# Side-chain replacements in a minibinder against the B3 protein At5g54067

The binder covered a surface of strands and loops on At5g54067, a B3 domain-containing protein from Brassicaceae, where a hydrophobic patch was bordered by charged side chains. The 88-residue minibinder laid two helices across this surface. All structures and binding effects were computed rather than measured, and may be mistaken.

Target sequence: MNYNDPLEPAMIITKVLSKSDIVGNVVLPKAEVMSVLTRMNVNDQDLLNGVEVQVDDIMEDDLYTVTLKVSGIDKPKYYFGTGWSTMKHSLDLSEGDVLKLYWSHLDNKFVVLNFQYSVLPLMIPV

Starting binder sequence: SSKAIRELKEAIDKTKAAIFKLRSQLDAVIDSIYSLFAQLSSSSSDEEREELKAQIRELKRQFLAIVAKIDELEEKLYELIDELERAA

A model of the two together, with the target as the first chain:
Amino acid sequence: MNYNDPLEPAMIITKVLSKSDIVGNVVLPKAEVMSVLTRMNVNDQDLLNGVEVQVDDIMEDDLYTVTLKVSGIDKPKYYFGTGWSTMKHSLDLSEGDVLKLYWSHLDNKFVVLNFQYSVLPLMIPV
Amino acid sequence: SSKAIRELKEAIDKTKAAIFKLRSQLDAVIDSIYSLFAQLSSSSSDEEREELKAQIRELKRQFLAIVAKIDELEEKLYELIDELERAA
């Protein structure tokens, strides 16, 4: 039920959004995703095809469905494919913002944590 | 430099443990919110529904407070990790 293992600090996926994450698919940090995957009971073959996951914005009562995927052989990238465009638009996400997702094992969905804008002053565009 | 590295690793471990404890609290609050939503959806009493909504609002405030504390500790954690990398 509750998490008792202090060696799994990556129940939270945190990504500072790059320009490519906003223009295309968001690439997620590998170590944090792999930690979450051990709790999702998902194998690599499922990720090649894409695994639908729910992302719940409890504060706004908005629920998103995105596809978690992996690509690449030598340098695997974990990313959200289908559904990301809708989610990022609805959350009004921009380059430099922090996307933070908590994996709720009990409810088998991601929960959006309080999202702090990290707008770098005058760094964009250069 | 060996002692400094050990102290940094200990601080990192303590910060991770604090985050783990907050994540347990976050789980409890999220579970409570979902439970209250379920009760709200099945309630037909105006008085009961208003009480449930008030409880949900309070739990949402607790959710935000816990997330803010986690954010603070993660920022501290990243600073400690960066310092460890420079010391190594």
């Amino acid at each position: 039920m509750n998490y008792n293992d202090p060696l799994e600090p990556a129940m939270i996926i945190t990504k500072v959004l790059s320009k490519s994450d906003i223009v295309g698919n968001v690439v997620l940090p590998k170590a944090e995703v792999m930690s979450v995957l051990t709790r999702m009971n998902v194998n690599d073959q499922d990720l090649l095809n894409g695994v639908e996951v729910q992302v719940d914005d409890i504060m706004e009562d908005d629920l998103y469905t995105v596809t978690l995927k992996v690509s690449g052989i030598d340098k695997p990238k974990y990313y959200f494919g289908t559904g990301w465009s809708t989610m990022k638009h609805s959350l009004d996400l921009s380059e430099g913002d922090v996307l933070k997702l908590y994996w709720s094992h009990l409810d088998n969905k991601f929960v959006v944590l309080n999202f702090q804008y990290s707008v770098l002053p005058l760094m964009i565009p250069v | 430099s060996s002692k400094a590295i050990r102290e940094l690793k200990e601080a990192i471990d303590k910060t991770k443990a604090a985050i783990f404890k907050l994540r347990s609290q976050l789980d409890a609050v999220i579970d409570s919110i979902y439970s209250l939503f379920a009760q709200l959806s099945s309630s037909s009493s105006d008085e009961e529904r208003e009480e449930l909504k008030a409880q949900i609002r309070e739990l949402k405030r607790q959710f935000l407070a816990i997330v803010a504390k986690i954010d603070e500790l993660e920022e501290k954690l990243y600073e400690l990790i960066d310092e460890l990398e420079r010391a190594a």

At the start, helix 1 lay against target Tyr102, Ile58 and Val111, while helix 2 covered target Met59 and Leu113 and formed salt bridges with Lys100. Each trial was made from, and compared with, the best design so far, termed the parent sequence.

## Helix 1 and the target's acidic rim

In trial 1, the F37K variant gained substantially in predicted affinity. Binder Phe37 had only grazed target Asp61, whereas lysine formed a salt bridge with it, and the pose shifted. A positive charge probably suited this acidic edge better than an aromatic ring. F37K was carried forward.

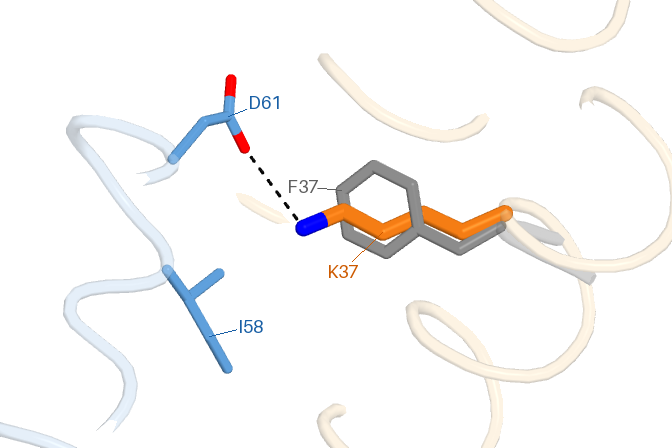
F37K beside target Ile58 and Asp61, with the old side chain gray, the new one orange and target residues blue. In every panel, a dashed line is a polar contact in that particular model; a bond that most other predictions lack is treated as absent in the text.

In trial 2, I30Y with L64R appeared strongly unfavorable to predicted binding. Binder Ile30 had nestled against target Ile58, Tyr102 and Val111. The tyrosine left Tyr102 and hydrogen-bonded to target Asp56, which binder Tyr34 released, while Arg64 lost the leucine's contact with target Met59. This trial could not separate the two effects.

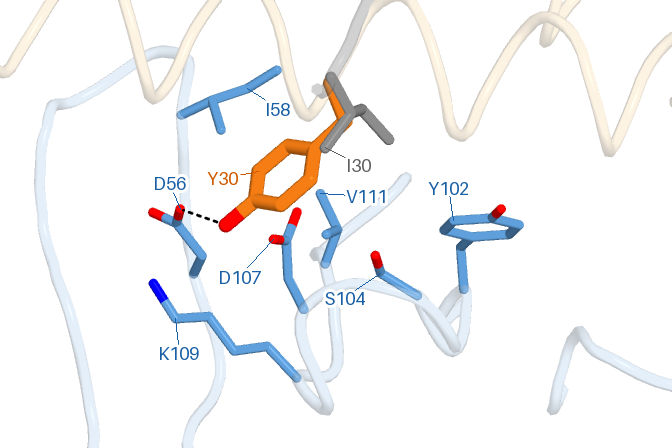
I30Y among target Asp56, Ile58, Tyr102 and Val111.

Trial 3 set R23W with Y34K against the parent sequence, and the predicted advantage went to the parent. Tryptophan lay along target Pro9 to Ile12 and Tyr102, where arginine had made only glancing contact. Binder Lys34 traded the tyrosine's packing and its hydrogen bond to target Asp56 for a salt bridge with Asp107.

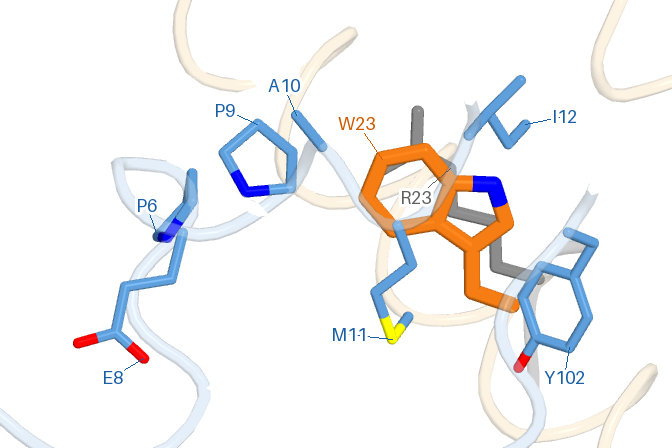
R23W with target Pro9, Ala10, Met11, Ile12 and Tyr102.

Carrying R23W and K60F in trial 4, the binder was expected to attach less firmly. Tryptophan again settled against target Ala10 to Ile12. Binder Phe60 stayed on target Ile58 and Met59 but lacked the lysine's hydrogen bond and salt bridge. R23W, shared with trial 3, became a suspect.

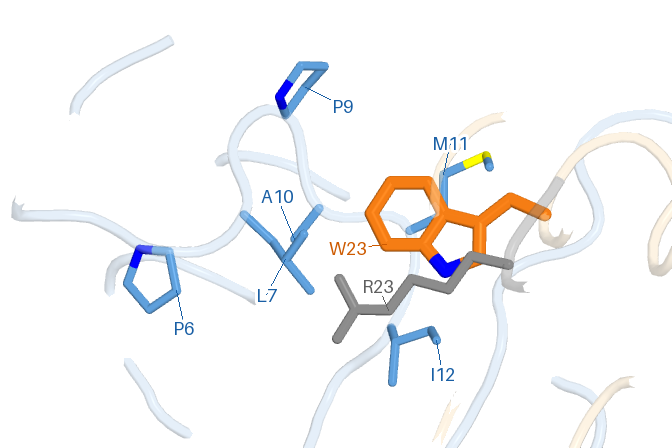
R23W with target Ala10, Met11 and Ile12.

In trial 5, the variant with A17V and D27N kept its predicted affinity, and the parent sequence was retained. Binder position 17 had no lasting target contact with either side chain. Asparagine preserved the aspartate's hydrogen bond to target Tyr102, suggesting that the charge was dispensable.

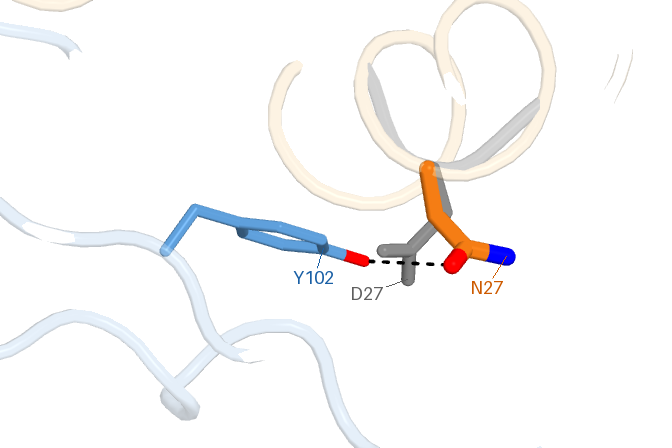
D27N beside target Tyr102.

## The helix 2 face

In trial 6, L64R alone seemed inconsequential for modelled binding and was not kept. Leucine had rested on target Met59 and Phe115, whereas arginine merely brushed Met59. This tolerance pointed to I30Y as the likely liability in trial 2.

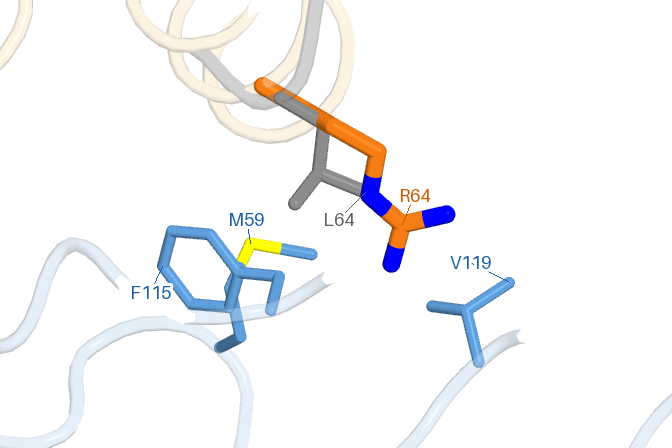
L64R with target Met59, Phe115 and Val119.

Trial 7 compared F63M with the parent sequence, and the prediction favored the parent. The phenylalanine ring had spanned target Met59, Val111, Leu113 and Phe115. Methionine reached target Ile58 but left Val111 and Leu113, so a slender, flexible chain probably filled this hydrophobic patch less well.

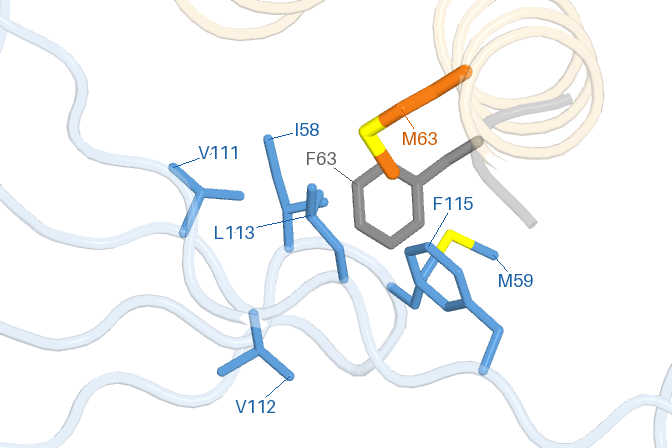
F63M with target Ile58, Met59, Val111, Leu113 and Phe115.

With F63W and A65W in trial 8, the binder was predicted to attach much less firmly. Binder Trp63 gained target Ile58 but lost Phe115, and position 65 still made no stable contact. The larger ring may have fitted the patch poorly, although an indirect effect of A65W could not be excluded.

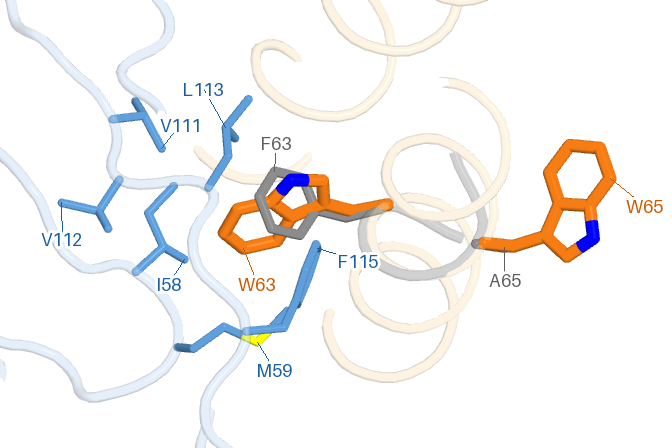
F63W and A65W, shown with target Ile58, Met59, Val111, Leu113 and Phe115.

In trial 9, the variant with L64R and E74R gained predicted affinity. Binder Glu74 had paired with target Lys100. In a shifted pose, Arg74 bridged to target Glu8 and Glu32, hydrogen-bonded to Thr14 and lay across Ala10 and Ile12, apparently outweighing repulsion from Lys100. Binder Lys16 and Ile19 also met target Pro9, while Arg64 kept the leucine's partners. Because L64R alone had been neutral, E74R probably supplied the gain. Both replacements were carried forward.

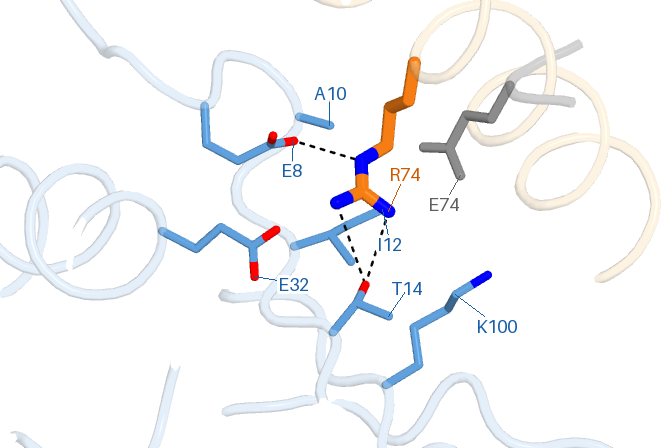
E74R with target Glu8, Ala10, Ile12, Thr14, Glu32 and Lys100.

Placed in the new parent sequence in trial 10, K60F appeared immaterial to predicted binding and was not adopted. Lysine had hydrogen-bonded to the backbone of target Met59. Phenylalanine gave up that bond but touched Ile58 as well as Met59, perhaps an even exchange.

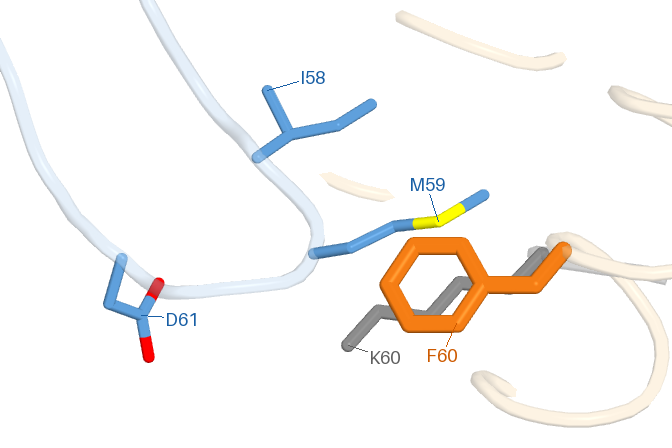
K60F with target Ile58, Met59 and Asp61.

## The middle of helix 1

Trial 11 weighed R23W with Y34K against this parent sequence, which held a large predicted advantage. Tryptophan lost the arginine's hydrogen bond to the backbone of target Pro9, and lysine exchanged the tyrosine's bonds to target Asp56 and Lys109 for a salt bridge with Asp107. The pose shifted, and binder Lys16 and Ile19 left target Pro9.

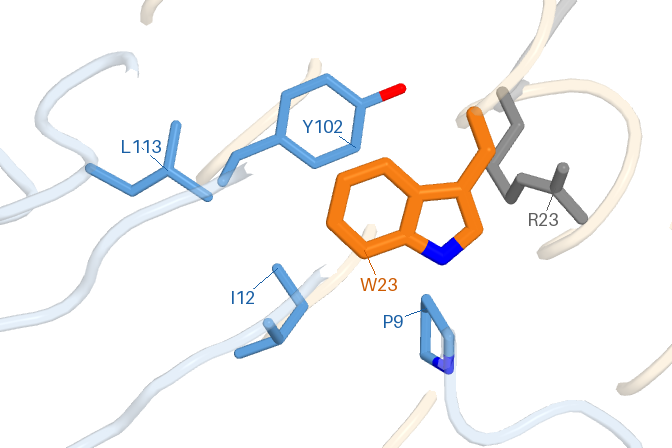
R23W with target Pro9, Ile12, Tyr102 and Leu113.

Bearing R23W and I30Y in trial 12, the binder was expected to hold the target far less firmly. The bond to target Pro9 disappeared again, and binder Tyr30 displaced Tyr34 from target Asp56, as in trial 2. Tyrosine may have been too bulky for the space that isoleucine had occupied.

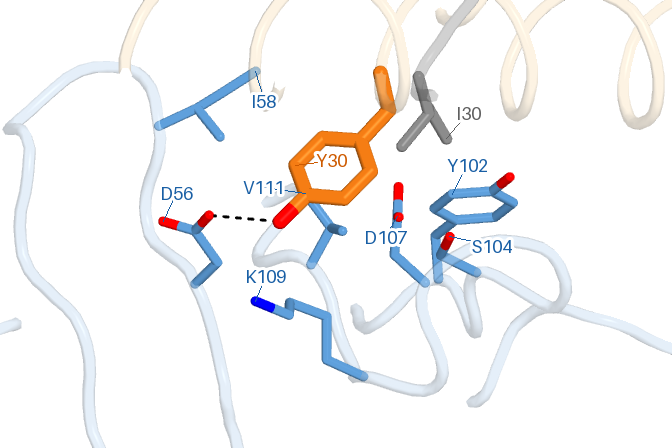
I30Y with target Asp56, Ile58, Ser104, Asp107, Lys109 and Val111.

In trial 13, the variant with D27A and I33V lost considerable predicted affinity. Alanine could not keep the hydrogen bond to target Tyr102, and valine scarcely reached target Ile58, which isoleucine had covered. The pose also moved. Either truncation could have been responsible.

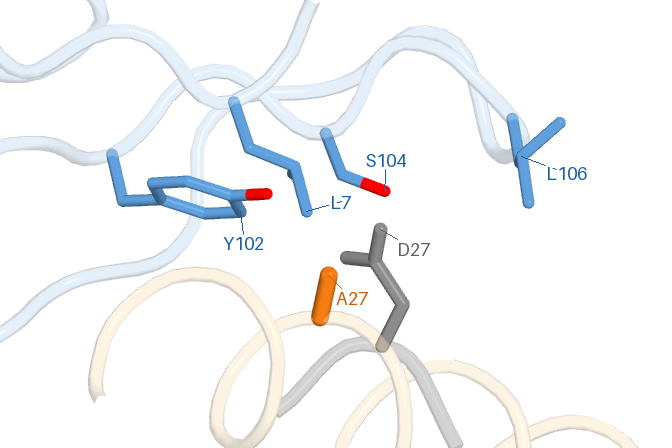
D27A with target Leu7, Tyr102, Ser104 and Leu106.

In trial 14, Y34K alone seemed neutral for computed binding and was not kept. Its salt bridge with target Asp107 apparently compensated for the tyrosine's packing and hydrogen bonds. Y34K by itself therefore did not account for trial 11.

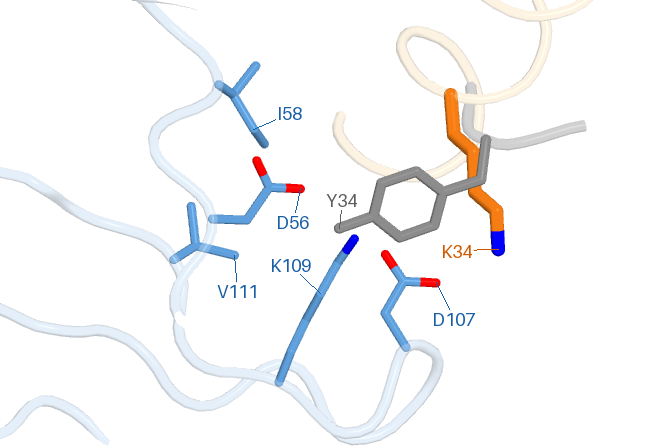
Y34K with target Asp56, Ile58, Asp107 and Lys109.

## Around target Lys100 and the N-terminal loop

Trial 15 compared V67K plus R74I with the parent sequence, and the prediction strongly favored the parent. Isoleucine touched only target Leu7, forfeiting the arginine's salt bridges and hydrogen bond. Binder Lys67 kept the valine's contacts with target Leu113 and Phe115 but brought a positive charge near Lys100. Both changes plausibly contributed.

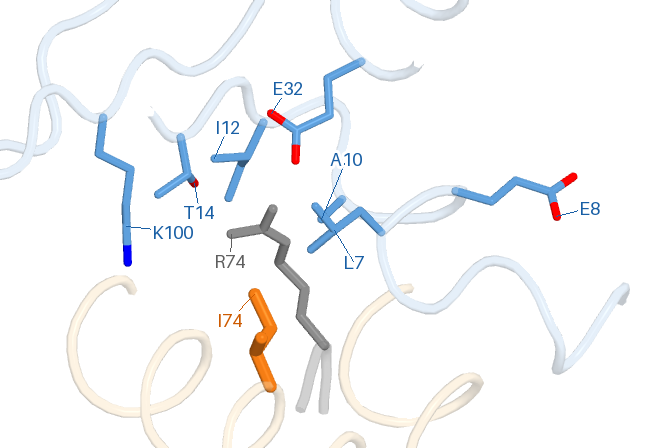
R74I with target Leu7, Glu8, Thr14, Glu32 and Lys100.

Carrying K37E and D71P in trial 16, the binder was predicted to attach much more weakly. Binder Glu37 faced target Asp61 with a like charge in place of a salt bridge. Binder Pro71 touched target Tyr117 but lost the aspartate's pairing with Lys100, and proline may also have strained the helix. The individual costs were not resolved.

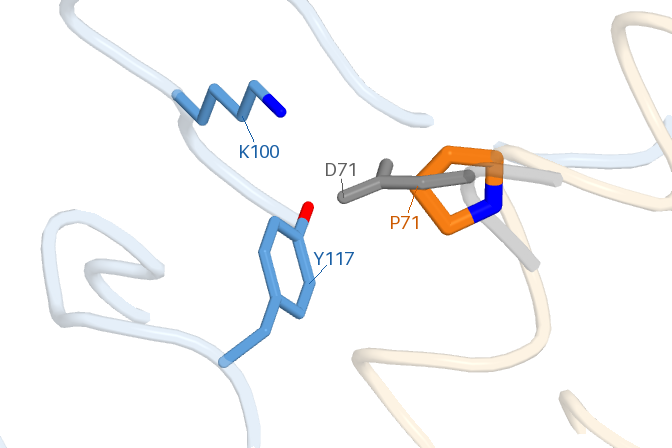
D71P with target Lys100 and Tyr117.

In trial 17, the variant with R23W alone lost predicted affinity. Tryptophan bonded to the backbone of target Leu7 instead of Pro9 and found hydrophobic partners, but the pose shifted and binder Lys16 and Ile19 lost their loop contacts. Arginine probably accommodated this loop better than a rigid indole, although the contacts did not clearly explain the steeper loss in trial 11.

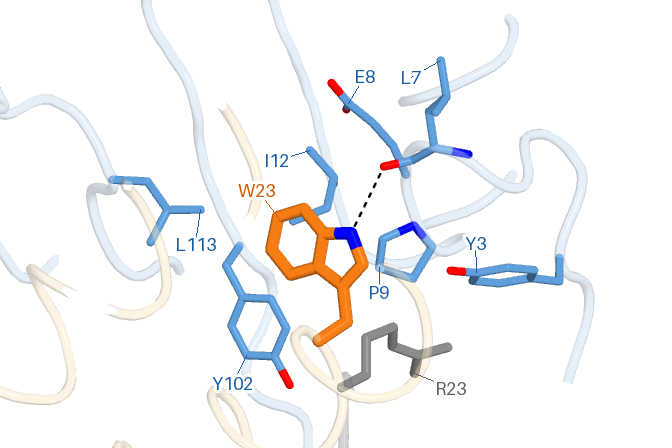
R23W with target Leu7, Pro9, Ile12, Tyr102 and Leu113.

In trial 18, R23T with L77D appeared unfavorable to predicted binding. Threonine touched target Ala10 and Tyr102 but lacked the arginine's bond to the Pro9 backbone, and aspartate lost the leucine's contact with that same proline. Either replacement may have loosened the hold on the loop.

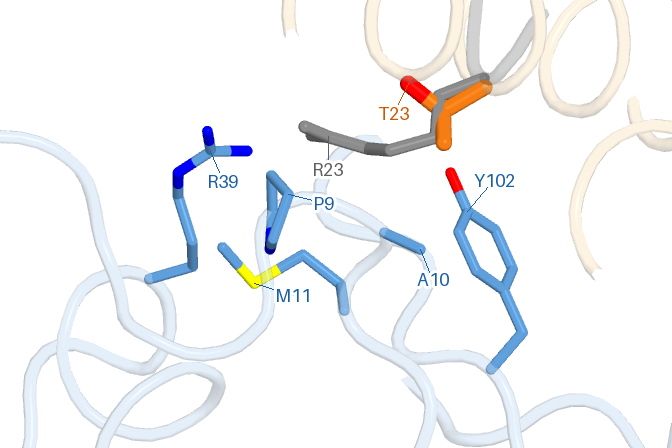
R23T with target Pro9, Ala10, Arg39 and Tyr102.

## The whole interface

The best design came from trial 9. It carried F37K, L64R and E74R, had a confidently modelled interface, and was predicted to bind far better than the starting binder.

Final binder sequence: SSKAIRELKEAIDKTKAAIFKLRSQLDAVIDSIYSLKAQLSSSSSDEEREELKAQIRELKRQFRAIVAKIDELREKLYELIDELERAA

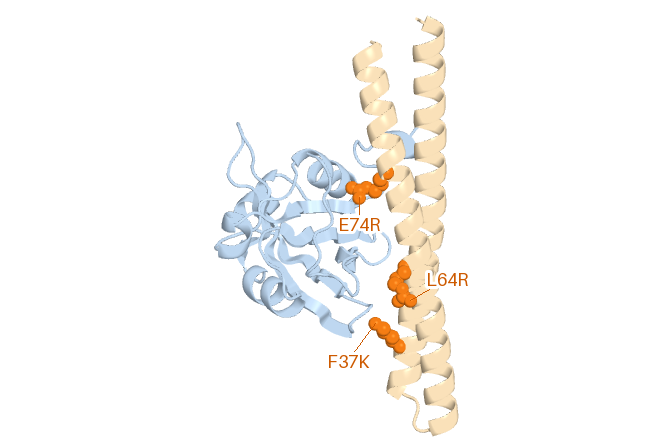
The final complex, with the target pale blue, the binder pale orange and the side chains changed from the start as orange spheres.

The predictions favored a closely fitted hydrophobic center flanked by positive charges facing the target's acidic residues. On the flanks, these were binder Lys37, opposite target Asp61, and Arg74, opposite target Glu8 and Glu32. In the center, they favored phenylalanine at binder position 63 and, on evidence from paired replacements, aliphatic side chains at 30, 33 and 67. Arginine was preferred at binder position 23, beside target Pro9. Support for a hydrogen-bonding residue at 27, aspartate at 71 and leucine at 77 also came only from paired replacements, while positions 34, 60 and 64 each tolerated the one alternative tried.

The predictions disfavored tryptophan at binder position 23 and methionine at 63. With less certain attribution, they also disfavored tyrosine at 30, tryptophan at 63, proline within helix 2, and uncompensated like charges beside target Asp61 or Lys100. Larger side chains often touched more of the target without improving predicted binding, particularly when their neighbors lost contacts in the process.